# Shaping an antibody against a DUF4248 protein

The surface this antibody Fv covers is made of several helical stretches and nearby loops, mixing aromatic and charged side chains. It belongs to a DUF4248 domain-containing protein from a Bacteroidales bacterium.

Target: MVKKGKLLPSALNLSYVWLLFLKKSMEKKFETRTFGFGELAQLYFPHVTKSSASRMFGIWINSSSELTKKLTKLDWKKRQRYFTPKQVKTLIGHFDPPY

Starting antibody: VH: QVQLQQSDAELVKPGASVKISCKASGYMFLIYNMHWAKQKPEQGLEWIGYIDPIFGIIKYNEKFKGKATLTADKSSSTAYMQLNSLTSEDSAVYFCKRGIYHHWGQGTTLTVSS VL: DIQMTQSPASLSVSVGETVTITCRASENIGIYLAWYQQKQGKSPQLLVYADDGLADGVPSRFSGSGSGTQYSLKINSLQSEDFGSYYCQHAFSLPFTFGGGTRLEIK

Here is the predicted structure of the unmutated complex.
Amino acid sequence: MVKKGKLLPSALNLSYVWLLFLKKSMEKKFETRTFGFGELAQLYFPHVTKSSASRMFGIWINSSSELTKKLTKLDWKKRQRYFTPKQVKTLIGHFDPPY
Amino acid sequence: QVQLQQSDAELVKPGASVKISCKASGYMFLIYNMHWAKQKPEQGLEWIGYIDPIFGIIKYNEKFKGKATLTADKSSSTAYMQLNSLTSEDSAVYFCKRGIYHHWGQGTTLTVSS
Amino acid sequence: DIQMTQSPASLSVSVGETVTITCRASENIGIYLAWYQQKQGKSPQLLVYADDGLADGVPSRFSGSGSGTQYSLKINSLQSEDFGSYYCQHAFSLPFTFGGGTRLEIK
């Protein structure tokens, strides 16, 4: 994993290639589709591991009562492992698209 | 509490270059791409491009390739746009913005005058 | 590039009236349409994201609608603070072009 101030060589190479693919796939458009929780989290936190990104994204979402109210009206559950297209739309409206 | 503080207005002569800064605070600088837009008097917003501060990936509107150069300094959380070979057509207000929807800088007025 | 044709270019109306501003995209942009308000001498501010999502703090008299290539911003019962300029922008594909703007003035 990533230590403070340093990246392990093999983890850096794999993470960088994956994140570059994600960034390049966003070049044309951001699709409003079902996303995995970790999948969407990595678009917002592309410089950390998927588990770290998921943790950060969860904290981000839960720190806003206005956002959580909007998501709850769309049947969101706090430990939900995916987001529906309408929930994704709400998230990108709140946080901006990751591009 | 997100803030984008842009550098002061510039008055320059044709042919010169200018570098506009956009200092970000109140959020994690690396999370968002920094976008830039141009607005000429009376109306007409144009999207210039963005920079990804993590990977240094830059996307330009083709109209602004060669005119604008985008950079970012992660250590100071500051994005920059350099405009080259200035003409009167470059006189405008230039905005930085975090991402595509929210938070805009206050704008930097550029006047190119002989 | 996707062209955004915004109309009308200017509009003179009274407080209390209902206004509709439109944007037409040169190709299908789905929900990827935003509306901004810009008051004189200020930066633009988001009103509507993703076609019809109302940004936080924006009064409910504002609403967005549309799909495909045709989009509208509706302002019910105009207030004095609503006068200014309005812009659409798509976020579908690069470059993210703006509409030409609509200046909303007091009659």
């Amino acid at each position: 994993m990533v230590k403070k101030g340093k990246l392990l060589p093999s983890a850096l190479n794999l993470s960088y290639v994956w994140l570059l693919f994600l960034k390049k796939s966003m070049e044309k458009k951001f699709e409003t589709r079902t996303f995995g929780f970790g999948e969407l989290a990595q678009l917002y936190f592309p410089h950390v591991t998927k588990s770290s990104a998921s943790r950060m994204f969860g904290i981000w979402i839960n720190s806003s009562s206005e956002l959580t109210k909007k998501l709850t009206k769309l049947d969101w559950k706090k430990r939900q492992r995916y987001f529906t297209p309408k929930q994704v739309k709400t998230l990108i409206g709140h946080f901006d698209p990751p591009y | 509490q997100v803030q984008l503080q842009q550098s002061d207005a510039e008055l320059v002569k044709p042919g010169a270059s200018v570098k506009i800064s956009c200092k970000a605070s109140g959020y994690m600088f690396l999370i968002y791409n920094m976008h830039w837009a141009k607005q000429k008097p009376e109306q007409g917003l144009e999207w210039i491009g963005y920079i990804d501060p993590i990977f240094g990936i830059i996307k330009y509107n083709e109209k602004f390739k060669g005119k604008a150069t985008l950079t970012a300094d992660k250590s100071s959380s500051t994005a920059y746009m350099q405009l080259n070979s200035l003409t009167s057509e470059d006189s405008a207000v230039y905005f930085c913005k975090r991402g595509i929807y929210h938070h805009w800088g206050q704008g930097t007025t550029l006047t190119v005058s002989s | 590039d996707i062209q955004m044709t915004q109309s009308p270019a200017s509009l003179s109306v009274s407080v209390g009236e209902t206004v509709t501003i439109t944007c037409r995209a040169s190709e299908n942009i789905g929900i990827y349409l935003a509306w901004y308000q810009q008051k004189q001498g200020k930066s633009p501010q988001l009103l509507v994201y993703a076609d019809d999502g109302l940004a936080d703090g924006v009064p409910s008299r504002f609403s967005g609608s549309g799909s495909g290539t045709q989009y509208s911003l509706k302002i019910n019962s105009l207030q004095s603070e609503d006068f200014g300029s309005y812009y659409c922008q798509h976020a579908f594909s690069l470059p993210f072009t703006f509409g030409g703007g609509t200046r909303l003035e007091i009659k």

Every structure and outcome here is a computed prediction, untested by experiment. Numbering runs sequentially along each chain. Antibody residues are marked heavy-chain or light-chain, and unmarked residues are the target's. Each round modifies the baseline, the best design so far, and its replacements carry forward only if it comes out ahead.

## The rim of the site

Heavy-chain F55 has no steady contact, while light-chain A91 packs against Y99 and hydrogen-bonds to it through the backbone. What do heavy-chain F55→M and light-chain A91→V do? Predicted affinity is about the same. In a shifted pose, methionine reaches V17, L20 and F21 while valine lets go of Y99, so gain and loss may cancel.

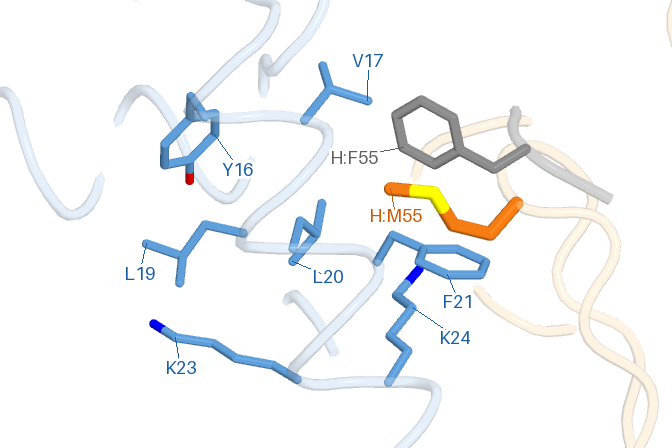
Heavy-chain F55→M near target V17, L20 and F21, with the old side chain gray, the new one orange and target residues blue. Each close-up shows one of several predicted models, with close polar atoms joined by dashes; the text goes by what most predictions agree on, which may be fewer bonds.

What about heavy-chain D52→N, at a salt bridge to K23, with light-chain Y32→R, where tyrosine contacts F30, E31 and T32? The pair scores about level with the baseline. The pose moves, asparagine finds no steady partner, and arginine lies against F30 and P97. New hydrogen bonds elsewhere, to H94 and D96, may offset the lost bridge.

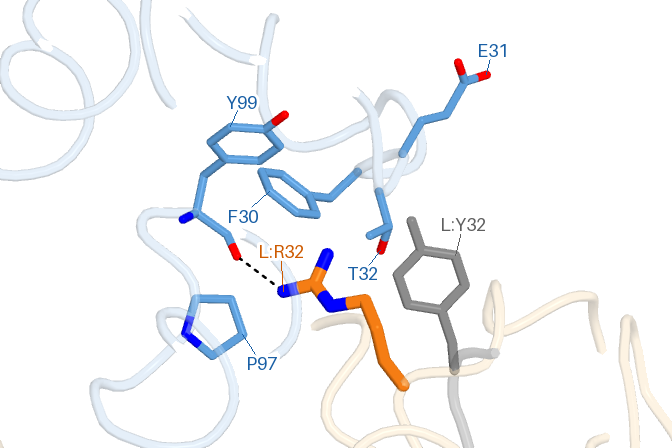
Light-chain Y32→R beside target F30, E31, T32 and P97.

Light-chain A50 touches K89, light-chain D52 forms a salt bridge with it, and light-chain F92 rests on K29. How do the light-chain replacements A50→V, D52→Y and F92→E fare? They come out behind in the prediction. No reliable pose emerges to explain why.

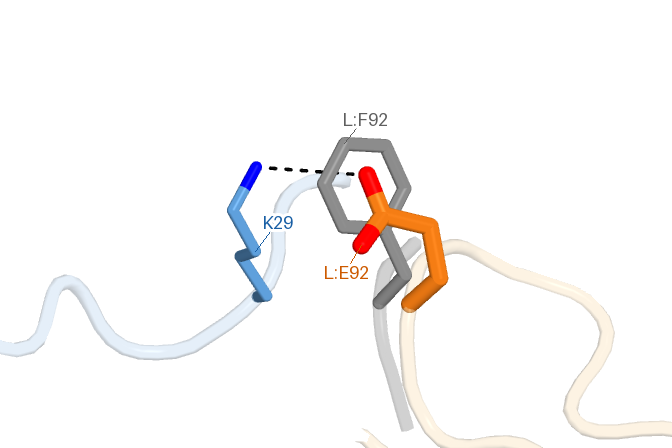
Light-chain F92→E with target K29.

## The last helix and the tail

Heavy-chain Y32 contacts W60, F95 and D96; heavy-chain Y101 contacts G93, D96 and P97; light-chain D56 pairs with K70 near the like-charged E66. What follows from heavy-chain Y32→T and Y101→S with light-chain D56→G? Predicted affinity is far lower. The pose is uncertain, but replacing aromatic rings with small polar groups plausibly removes much of the packing.

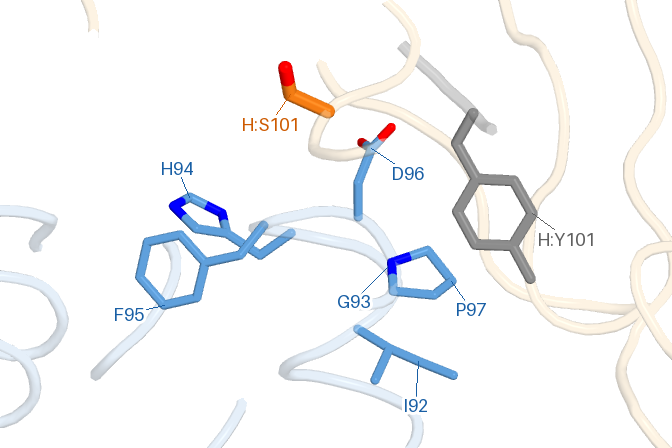
Heavy-chain Y101→S, laid onto the earlier pose, near target G93, D96 and P97.

Heavy-chain G99 grazes D96 and Y99, light-chain I31 touches T32 and K89, and light-chain F92 meets K29. Where does heavy-chain G99→R with light-chain I31→L and F92→D land? It scores far below the baseline, without a dependable pose. Arginine may crowd the glycine's space, though any of the three could be responsible.

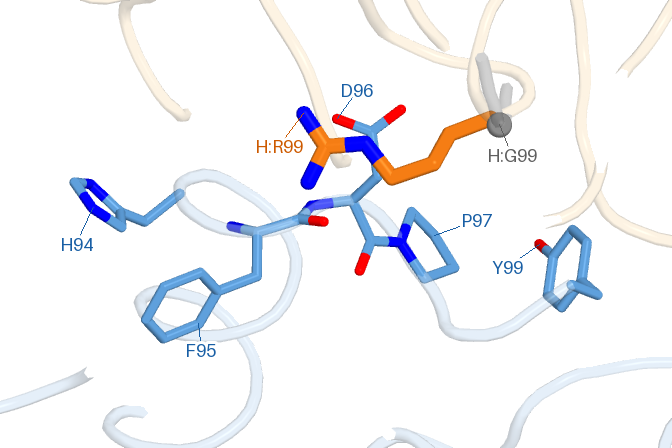
Heavy-chain G99→R, laid onto the earlier pose, near target D96 and Y99.

What happens with heavy-chain H35→M, where histidine hydrogen-bonds to the backbone of Y99? Predicted affinity hardly moves. Methionine makes no lasting contact, suggesting that this bond is dispensable here.

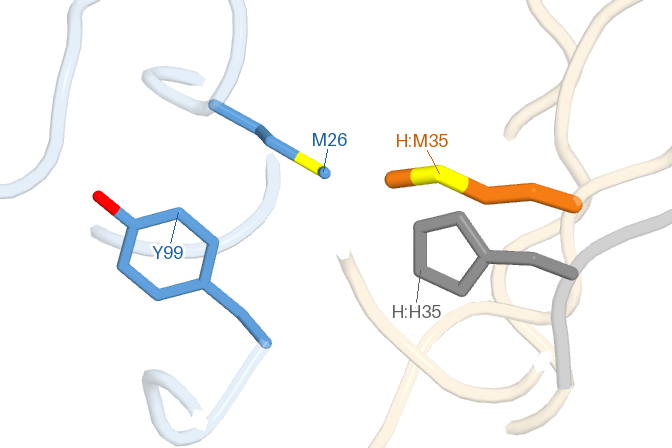
Heavy-chain H35→M near target M26 and Y99.

How does the design respond to light-chain D52→N, at the salt bridge with K89? It comes out about even in the prediction. Asparagine hydrogen-bonds to K89 while light-chain D51 takes over the bridge, probably covering for the missing charge.

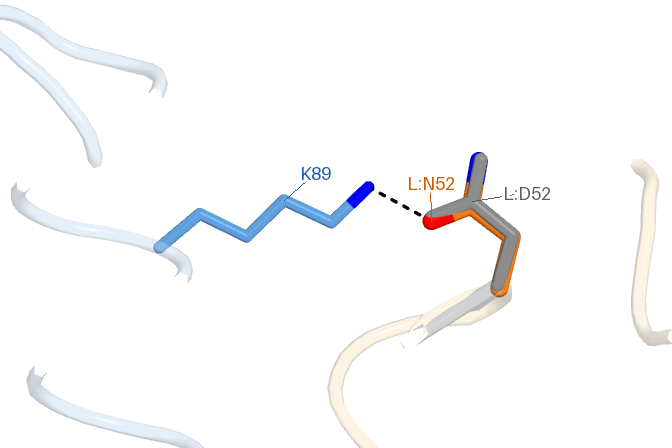
Light-chain D52→N beside target K89.

Heavy-chain N33 touches Y99, heavy-chain I100 contacts D96, P97 and Y99, and light-chain F92 leans on K29. What comes of heavy-chain N33→R and I100→V with light-chain F92→Y? The variant scores about the same, so the starting design remains the baseline. Arginine bonds to the backbone of P97 and Y99, valine holds D96, and tyrosine adds a backbone bond to Y99. The shifted pose also gives up contacts with F45 and W60, perhaps cancelling those gains.

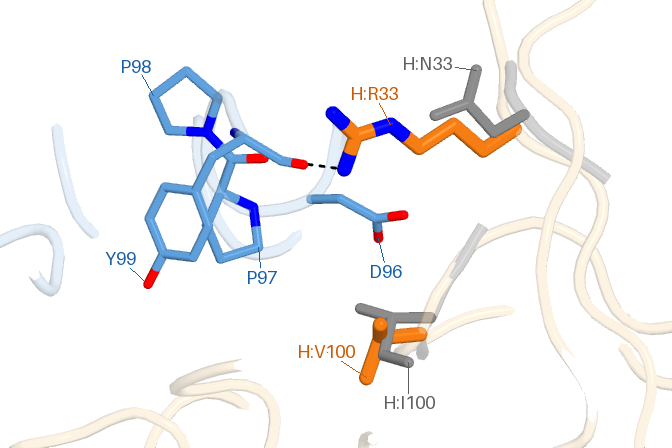
Heavy-chain N33→R and I100→V along target D96 to Y99, with the old antibody laid onto the new pose.

And if heavy-chain N33→R, next to Y99, comes instead with light-chain Y49→W, at a framework position touching G93? Predicted affinity is higher, and both replacements enter the baseline. The pose shifts, arginine again bonds to the backbone of P97 and Y99, and tryptophan spreads over K89, T90 and G93. A long hydrogen-bond donor suits exposed backbone oxygens and a broad ring suits a helix face, but this round cannot divide the credit.

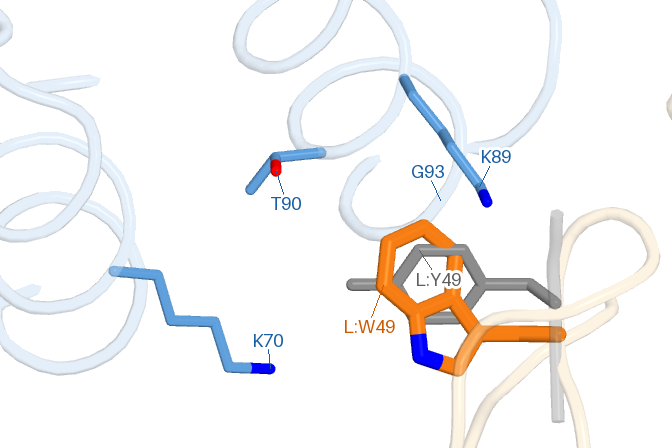
Light-chain Y49→W against target K89, T90 and G93.

## The aromatic patch and its surroundings

Heavy-chain I31 sits against W60. What does heavy-chain I31→H bring? It scores above the baseline and is kept. Histidine still packs against W60, and heavy-chain R98 gains a salt bridge to E66. The benefit may come from a flat, polar ring meeting the tryptophan, or indirectly from that bridge.

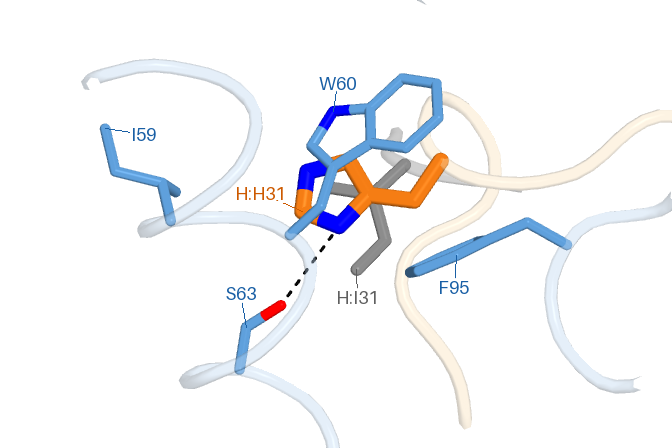
Heavy-chain I31→H near target I59, W60, S63 and F95.

Heavy-chain Y32 now contacts H94 and F95, heavy-chain I100 holds D96, and light-chain Y32 touches F30, I92 and P97. How do heavy-chain Y32→W and I100→L with light-chain Y32→M compare? They come out far behind in the prediction. Tryptophan loses F95 and the hydrogen bond to H94, leucine keeps only its backbone bond to D96, and methionine loses F30. These losses probably add up.

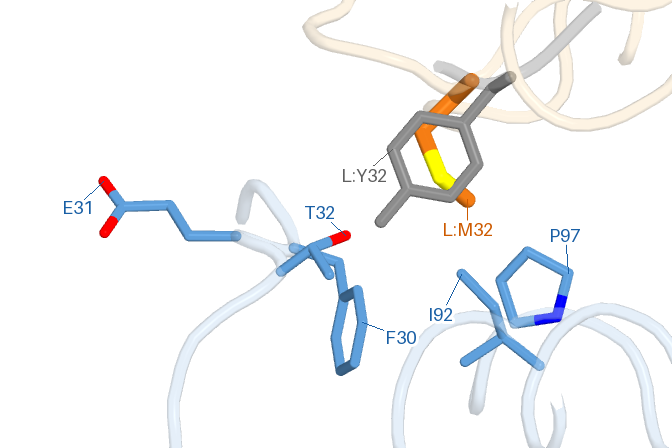
Light-chain Y32→M near target F30, I92 and P97.

Heavy-chain F55 now rests on F45, and light-chain A50 touches K89 and bonds to it through the backbone. What is the effect of heavy-chain F55→I with light-chain A50→V? Predicted affinity is essentially unchanged. Isoleucine only brushes Y44, while valine preserves the hold on K89, suggesting some latitude at both positions.

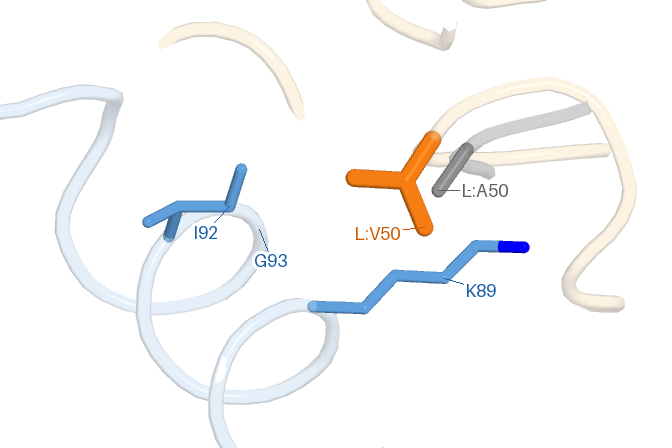
Light-chain A50→V beside target K89, I92 and G93.

## The antibody loops around the tail

Heavy-chain G99 skims D96, heavy-chain H102 bonds to the backbone of G93 and H94, and light-chain F92 contacts K29 and Y99. What do heavy-chain G99→Y and H102→F with light-chain F92→W yield? The design scores below the baseline. Tyrosine packs against I92, G93, D96 and P97, but phenylalanine has no steady contact, tryptophan keeps only K29, and the E66 bridge disappears. Added packing apparently fails to repay the lost polar bonds.

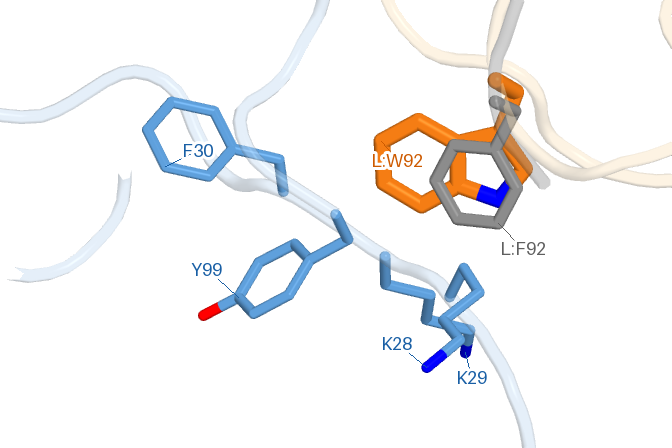
Light-chain F92→W near target K28, K29 and Y99.

What does light-chain Y32→L do alone, where tyrosine bonds to the F30 backbone and packs against F30, I92 and P97? Predicted affinity is lower. Leucine keeps I92 and P97 but loses F30, as methionine did, whereas the arginine tolerated earlier still touched it. Reaching F30 may therefore matter, although the E66 bridge is also lost.

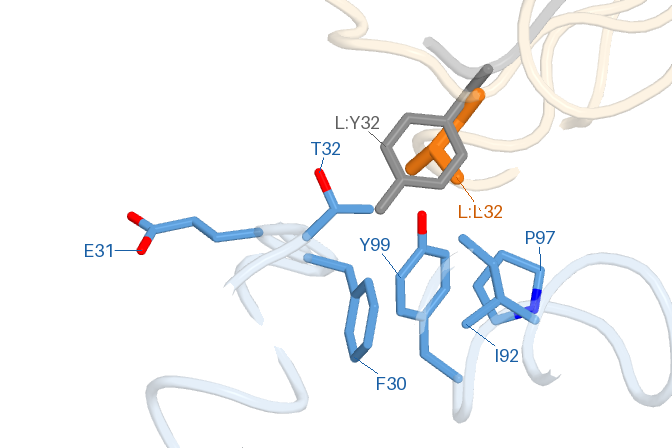
Light-chain Y32→L near target F30, I92 and P97.

With heavy-chain Y32 against H94 and F95, and heavy-chain Y101 against G93, how do heavy-chain Y32→S and Y101→F turn out? The pair comes out behind in the prediction. Phenylalanine retains G93 while serine scarcely reaches H94, making the missing ring the likelier cause.

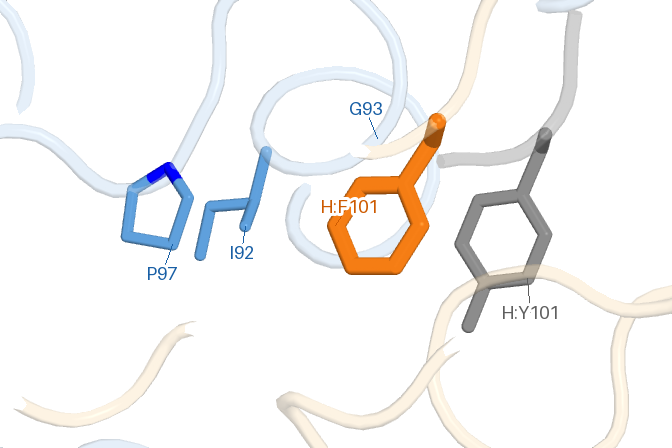
Heavy-chain Y101→F beside target I92, G93 and P97.

Heavy-chain R33 now forms a salt bridge with D96 and bonds to the backbone of P97 and Y99. What happens on reverting it with heavy-chain R33→N? The reversion scores below the baseline. The pose shifts, and asparagine manages only a hydrogen bond to D96. This isolates arginine's contribution, which probably rests on both length and charge.

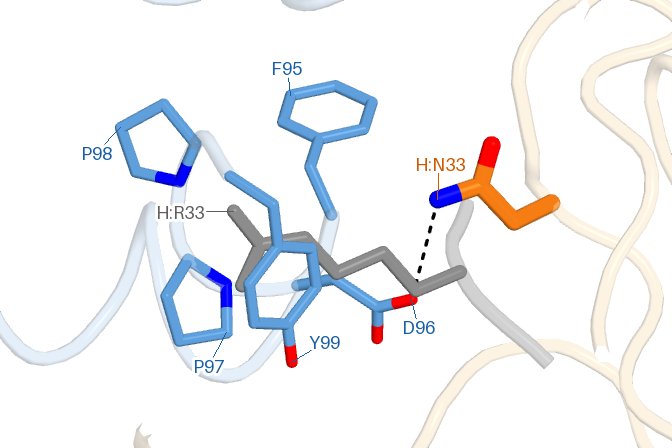
Heavy-chain R33→N along target D96, P97 and Y99.

## Around target W60 and H94

Heavy-chain H31 lies against W60, and heavy-chain H102 bonds to the backbone of G93 and H94. What about heavy-chain H31→F with heavy-chain H102→Y? Predicted affinity is much lower. Phenylalanine touches I59, W60 and S63, but heavy-chain I54 loses W60, and tyrosine trades the backbone bonds for one to K70. Larger rings may disturb the fit at either site.

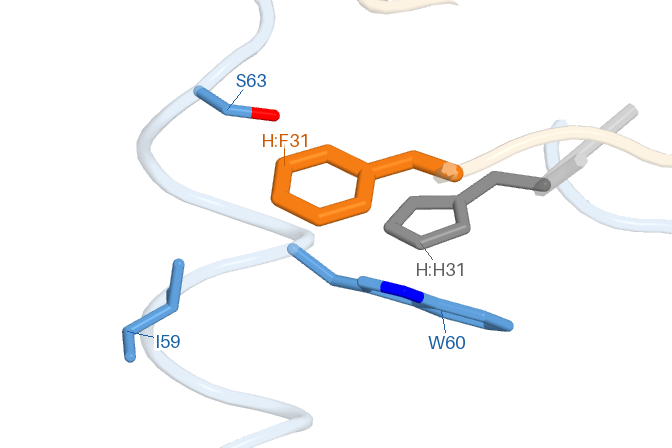
Heavy-chain H31→F against target I59, W60 and S63.

Heavy-chain Y32 contacts H94 and F95, heavy-chain I54 touches W60, and light-chain W49 covers K89, T90 and G93. How do heavy-chain Y32→H and I54→F with light-chain W49→Y fare? They come out ahead in the prediction and are kept. Histidine preserves the packing and bonds to the H94 backbone, phenylalanine spans F45 and W60, and tyrosine touches only K89. Heavy-chain H31 also gains a hydrogen bond to W60. A closer fit to the aromatic patch is a plausible reason, though no replacement is isolated.

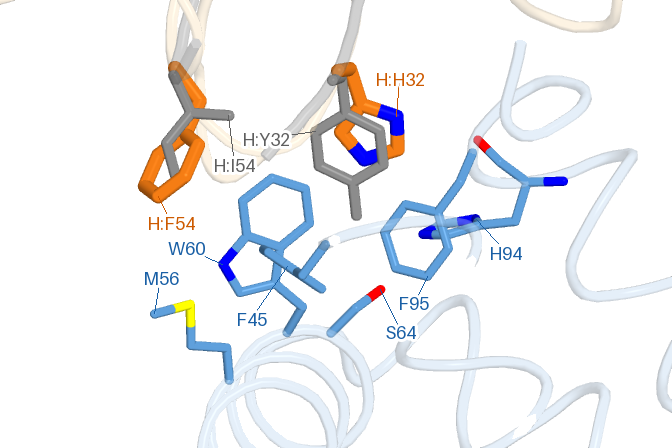
Heavy-chain Y32→H and I54→F near target F45, W60, H94 and F95.

## The whole interface

This last design is the best overall, with predicted affinity far higher than at the start and a confidently modelled interface. It carries the heavy-chain replacements I31→H, Y32→H, N33→R and I54→F, with the light chain back at its starting sequence.

Final antibody: VH: QVQLQQSDAELVKPGASVKISCKASGYMFLHHRMHWAKQKPEQGLEWIGYIDPFFGIIKYNEKFKGKATLTADKSSSTAYMQLNSLTSEDSAVYFCKRGIYHHWGQGTTLTVSS VL: DIQMTQSPASLSVSVGETVTITCRASENIGIYLAWYQQKQGKSPQLLVYADDGLADGVPSRFSGSGSGTQYSLKINSLQSEDFGSYYCQHAFSLPFTFGGGTRLEIK

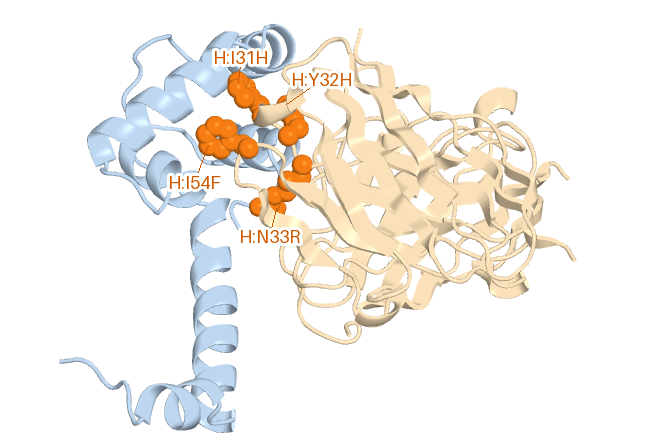
The final complex, with the target pale blue, the antibody pale orange and side chains that differ from the start as orange spheres.

The predictions favor a binder that hydrogen-bonds to the target's tail while covering the aromatic patch of F45, W60 and F95. The clearest preferences are a long, positive arginine at heavy-chain 33, facing D96 to Y99, and histidine over isoleucine at heavy-chain 31, against W60. Combined replacements suggest a modest polar ring at heavy-chain 32, phenylalanine at heavy-chain 54, and histidine at heavy-chain 102 for the backbone of G93 and H94. Light-chain 32 favors tyrosine over leucine, though in the final model it rests on P97 and Y99 instead of F30. Salt bridges to E66, K70 and K89 complete the interface.

The predictions argue against shrinking position 32 of either chain to a small or aliphatic side chain and, less certainly, against bulk at heavy-chain 99 or larger rings at heavy-chain 31 and 102. Extra packing tends to come out behind when it costs backbone hydrogen bonds along the last helix and tail.